Antibody Fv edits at the interface with ThiS

The antibody Fv covers a surface of ThiS from Coxiellaceae made mostly of strands, from near both ends of the chain, together with adjoining loops and a small part of a helix. Every structure and effect described here is a computed prediction, and none rests on a binding measurement.

Target sequence: MIDIYLNGKLISLAEKMSLKKLLEKQGVVMGTVAVAVNETVIPGINYEKIIIQPGDRIEIITAMCGG

Starting Fv: VH: EVQLLESGGGLVQPGGSLRLSCAASGFTFDNYVMSWVRQAPGKGLEWVSAIGGSGGLAYYADSVKGRFTISRDNSKNTLYLQMNSLRAEDTAVYYCAKDYGDLNVFDFWGQGTLVTVSS VL: DIVMTQSPDSLAVSLGERATINCKSSQSLLDYYLGKNDLAWYQQKPGQPPKLLIYWASTRFSGVPDRFSGSGSGTDFTLTISSLQAEDVAVYYCQQSERETPTFGQGTKVEIK

The prefixes H: and L: mark the antibody's heavy and light chains, each numbered sequentially, and unprefixed residues belong to ThiS. At the start, the heavy chain covers M1, D3 to Y5 and L10 to S12, while the light chain meets G8, K9 and a largely nonpolar patch around V28, I60 and T62. Each trial edits the best design so far, called the parent, and is compared with it.

Trial 1 makes H:D102N in CDR-H3, and predicted affinity is higher. Both side chains rest against I11, but asparagine adds a hydrogen bond to the backbone of S12. Its amide can donate a hydrogen bond where aspartate cannot, which plausibly outweighs the loss of the H:S54 contact with M1 and of a backbone bond between L:E100 and G8. The edit is carried forward.

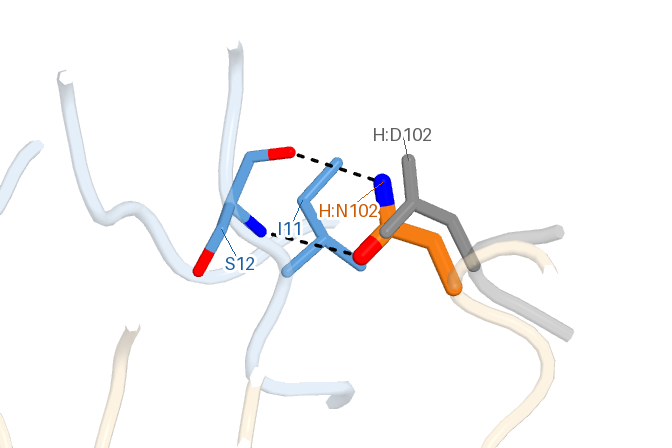
H:D102N is shown with I11 and S12, with the old side chain gray, the new one orange and target residues blue. The close-ups each come from a single predicted structure, whose polar contacts are dashed; the discussion ignores those that don't recur across predictions.

Trial 2 combines H:L57R, L:L34Y and L:S97Y, and comes out behind in the prediction. In CDR-H2, H:L57 lies across D3, I4, Y5, L10 and G55, whereas arginine keeps only Y5 and L10. L:Y34 gains a hydrogen bond to Q26 and L:Y97 retains the backbone bond to K9, while nearby L:Y32 bonds to T62 and L:Y33 leaves V28. Lost nonpolar packing may outweigh the new bonds, although no edit is isolated.

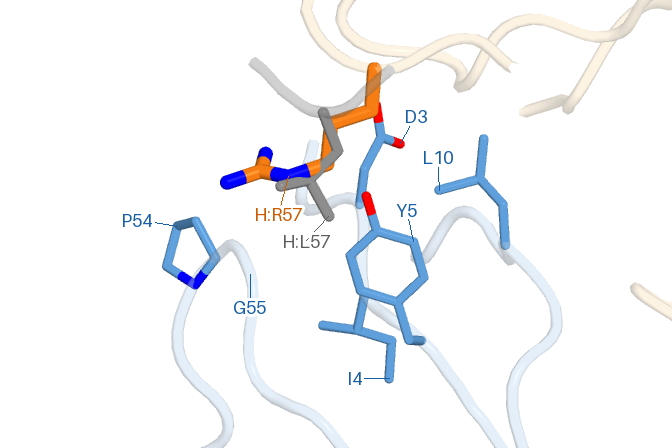
H:L57R is shown with D3, I4, Y5, L10 and G55.

With L:D31E and L:E98H, trial 3 gives much stronger predicted binding. In CDR-L1, L:D31 has no stable contact, and the longer glutamate just reaches N7. In CDR-L3, L:E98 grazes N7 and K9, and histidine grazes only K9. These faint contacts do not explain so large a gain, and both edits pass into the new parent.

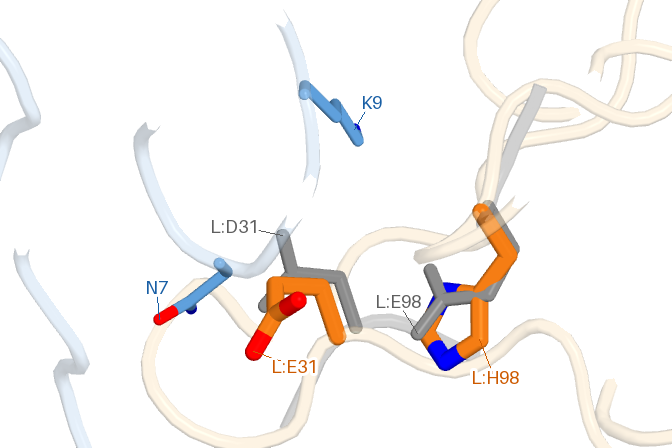
L:E98H and L:D31E appear with N7 and K9.

Trial 4 introduces H:L57K, L:Y33M and L:S97R, and predicted affinity is far lower. The variant cannot be placed reliably on ThiS, so its contacts are unknown. Possible causes include disturbing the broad packing of H:L57, removing the L:Y33 ring from V28 and I60, and bringing a positive charge near K9.

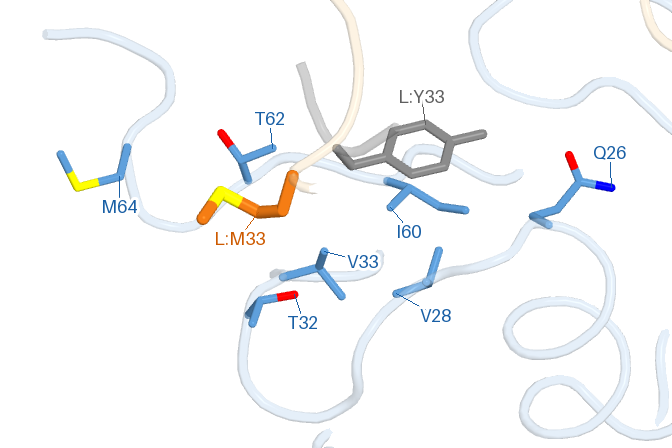
L:Y33M is shown with Q26, V28, I60, T62 and neighboring target residues.

In trial 5, H:G55R and L:E31D are predicted to destabilize the complex greatly. H:G55 only brushes D3, and arginine forms a backbone hydrogen bond to it. The return to L:D31 removes a faint contact with N7, while L:R99 bonds to the N7 backbone and L:E100 meets G8. These added contacts leave the loss unexplained; it could reflect the missing flexibility of glycine, the reversal of an earlier edit, or both.

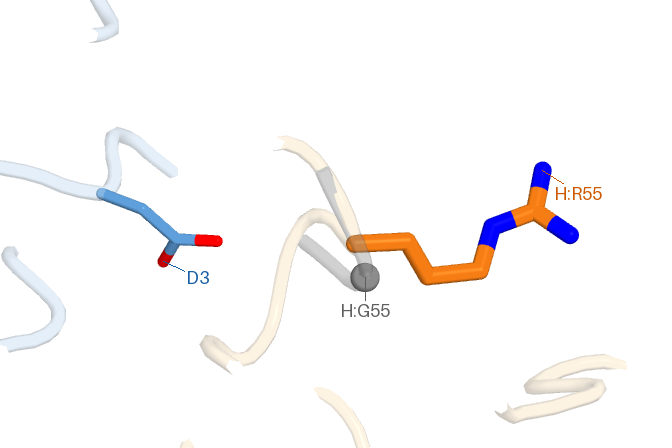
H:G55R appears with D3.

Trial 6 makes L:Y33L alone, and predicted binding is weaker. Leucine still lies against V28 and I60, and L:R99 gains a hydrogen bond to the N7 backbone. Since the partners are retained, the likely difference is fit: a broad aromatic ring may cover this patch better than a smaller, branched side chain.

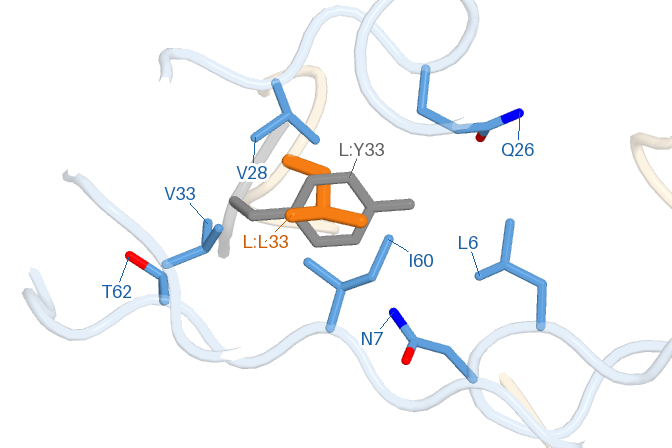
L:Y33L is shown among target residues including Q26, V28, I60 and T62.

Trial 7 pairs H:N31G with H:G53N and comes out far behind in the prediction. In CDR-H1, H:G31 gives up the contact with M1. H:N53 keeps glycine's backbone bonds to D3 and S12 and adds packing against M1 and S12. A side chain may strain this closely bonded part of CDR-H2, but its effect cannot be separated from the loss of H:N31.

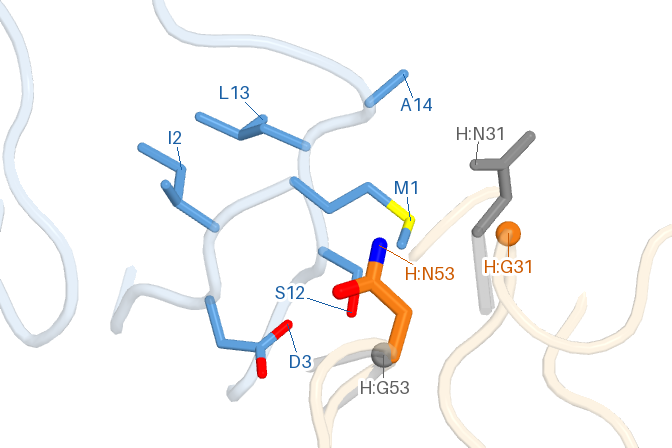
H:G53N and H:N31G appear with M1, D3, S12 and their neighbors.

Predicted affinity is also far lower in trial 8, which makes H:D30N and H:G52R. In the parent, H:D30 skims M1, and H:G52 sits just within reach of D3, L10 and S12. No dependable bound arrangement emerges for the variant. Arginine may not fit where glycine approaches the strands, though H:D30N could contribute.

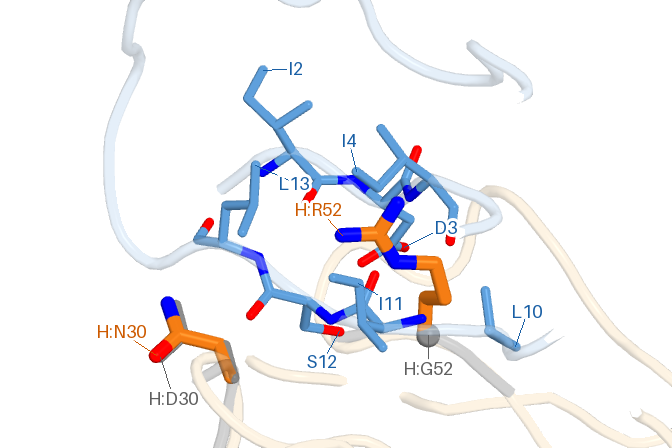
H:G52R and H:D30N are laid onto the parent's pose, near D3, L10 and S12.

Trial 9 makes H:I51R, H:G56Y and L:S97T, and predicted binding is essentially unchanged. H:R51 stays at the fringe of L10, and L:T97 preserves the backbone bond to K9. Where H:G56 only grazes D3, tyrosine lies against D3, P54 and G55, and both it and H:G55 form backbone bonds to D3. The extra contacts bring no net benefit in this combination, and the parent is retained.

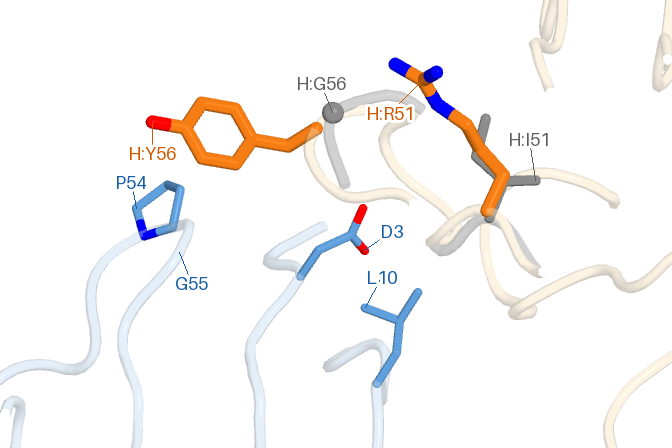
H:G56Y and H:I51R are shown with D3, L10, P54 and G55.

The single edit of trial 10, L:R99Y, is predicted to destabilize the complex. The parent's CDR-L3 arginine rests against N7, whereas tyrosine loses that contact and hardly reaches G8. A long, flexible, polar side chain seems to suit this target loop better than a rigid ring.

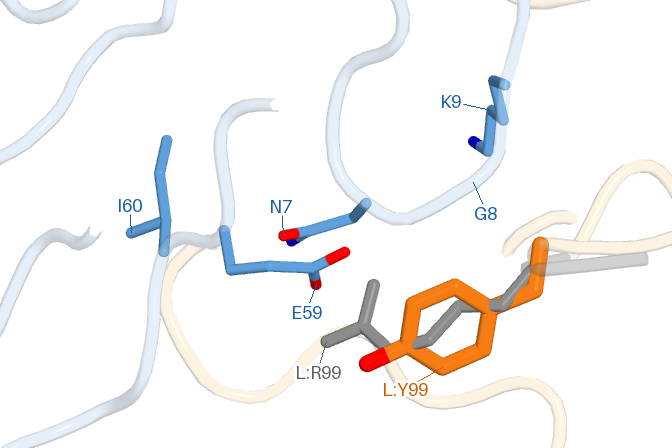
L:R99Y appears with target residues N7, G8, K9, E59 and I60.

Trial 11 combines H:V33L, L:Y32T and L:Y33H, giving weaker predicted binding. H:L33 keeps valine's contacts with L10 and I11 and extends to S12. L:T32 replaces ring packing against T62 with a hydrogen bond. L:H33 keeps I60 and gains a backbone bond to T62, but loses V28. The smaller, more polar ring may cover the patch poorly, or leucine may crowd the strand.

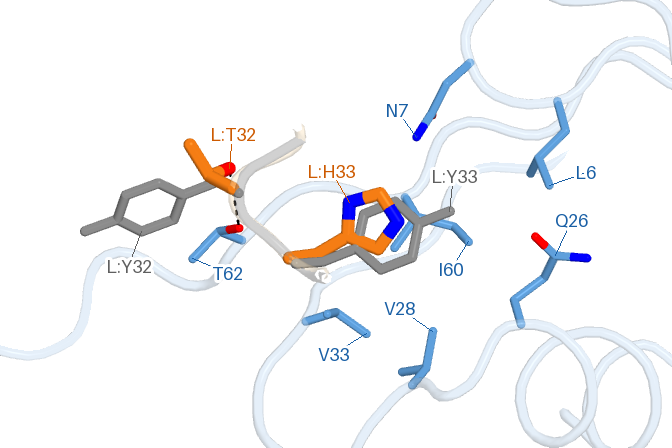
L:Y33H and L:Y32T are shown with V28, I60, T62 and surrounding target residues.

Trial 12 combines H:Y59E, L:Y32T and L:Y33W, giving stronger predicted binding. H:Y59 has no stable contact in the parent, while glutamate lies against Y5 and hydrogen bonds to it. L:T32 again bonds to T62. Tryptophan keeps V28 and I60, reaches Q26 and adds a backbone bond to T62. Because trial 11 shares L:Y32T, that edit does not ensure a gain; the larger ring and the bond to Y5 are plausible contributors, though neither is isolated. All three edits are carried forward.

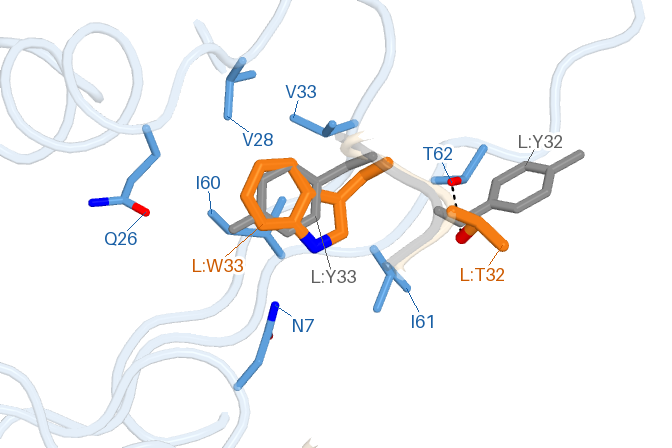
L:Y33W and L:Y32T are shown with Q26, V28, I60, T62 and surrounding target residues.

In trial 13, H:G53Y and L:R99S leave predicted affinity far lower. H:Y53 retains the backbone bonds to D3 and S12 and adds contact with M1 and S12. L:S99 loses N7 and only brushes K9, while L:E31 gains a salt bridge to K9. The result agrees with trials 7 and 10 in suggesting a preference for H:G53 and L:R99, without showing which matters more.

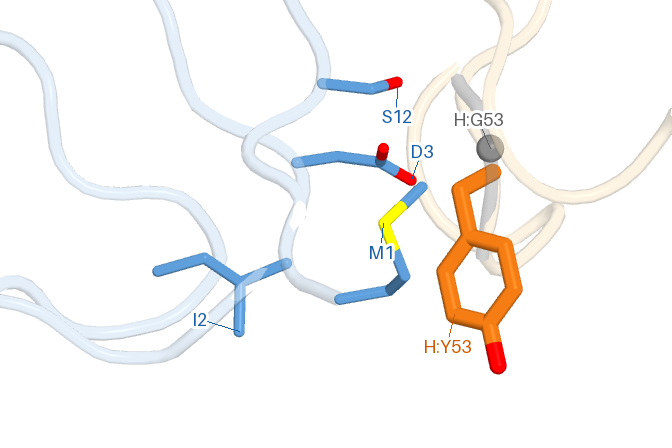
H:G53Y appears with M1, I2, D3 and S12.

Trial 14, H:N102P, comes out behind in the prediction. Asparagine's packing against I11 and its bond to the S12 backbone give way to glancing contacts with K9, I11 and Q26. H:N104 picks up K9 and bonds to the L10 backbone, apparently without compensating. Proline cannot donate a hydrogen bond and also stiffens the loop, so the result fits the donor role inferred in trial 1.

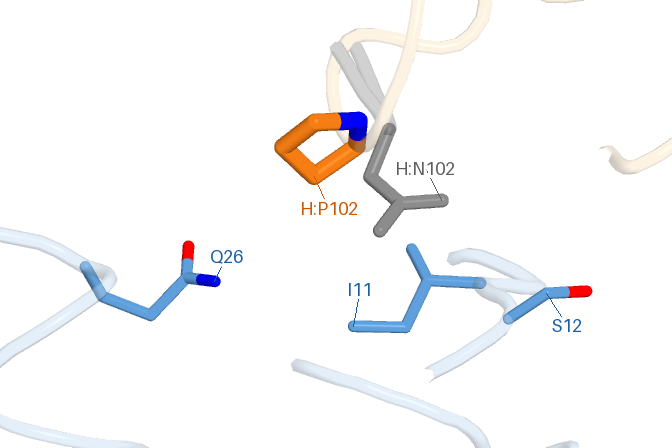
H:N102P is shown with I11, S12 and Q26.

Trial 15 makes H:S54V, H:G56V and L:D38K, which together are predicted to destabilize the complex. H:V54 packs against M1, I2 and D3 but loses serine's side-chain bond to D3, and H:V56 loses glycine's faint contact there. L:K38 replaces the salt bridge to K9 with a nearby like charge. Elsewhere, H:L57 leaves I4, the backbone bond to K9 shifts from L:S97 to L:H98, and L:W33 bonds to the I60 backbone. Charge repulsion and the missing hydroxyl are likely costs.

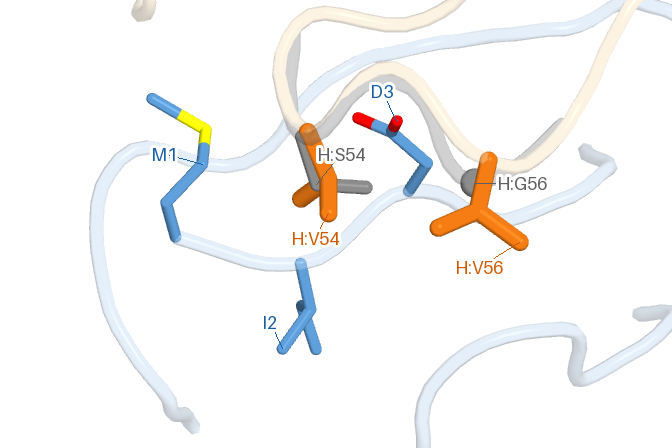
H:S54V and H:G56V appear with M1, I2 and D3.

The best design overall is that of trial 12, with much higher predicted affinity than the start and a confidently modelled interface. It carries H:Y59E, H:D102N, L:D31E, L:Y32T, L:Y33W and L:E98H.

Final Fv: VH: EVQLLESGGGLVQPGGSLRLSCAASGFTFDNYVMSWVRQAPGKGLEWVSAIGGSGGLAEYADSVKGRFTISRDNSKNTLYLQMNSLRAEDTAVYYCAKDYGNLNVFDFWGQGTLVTVSS VL: DIVMTQSPDSLAVSLGERATINCKSSQSLLETWLGKNDLAWYQQKPGQPPKLLIYWASTRFSGVPDRFSGSGSGTDFTLTISSLQAEDVAVYYCQQSHRETPTFGQGTKVEIK

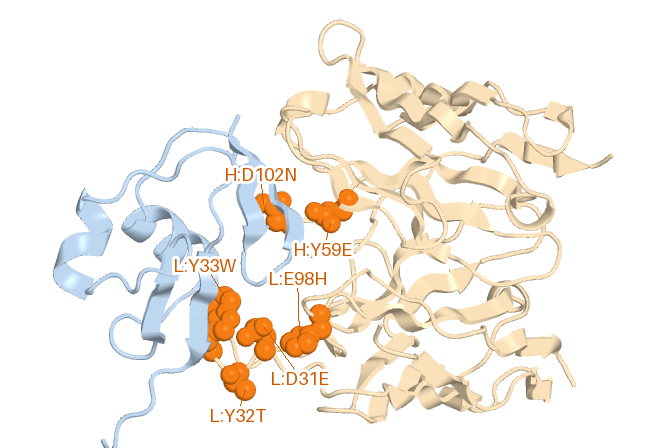
The final complex is shown with ThiS pale blue, the Fv pale orange and side chains that differ from the start as orange spheres.

On the heavy chain, the predictions favor close hydrogen bonding to the ThiS strands, flanked by nonpolar packing. Small H:G53 bonds to D3 and S12, the hydroxyl of H:S54 meets D3, and the amide of H:N102 meets the S12 backbone. Aliphatic H:V33 and H:L57 cover L10 and its neighbors, H:N31 rests on M1, and H:E59 offers Y5 an acceptor. On the light chain, they favor a large aromatic at L:33 over V28 and I60, an acid at L:38 facing K9, and arginine at L:99 against N7. L:T32 supplies a hydroxyl near T62, and L:E31 with L:H98 is favored as a pair for unclear reasons.

Single edits argue against aspartate or proline at H:102, leucine at L:33 and tyrosine at L:99. Combined edits suggest, less firmly, avoiding bulk at H:G52, H:G53 and H:G55, a basic residue at H:57, and lysine or arginine directly beside K9 at L:38 or L:97.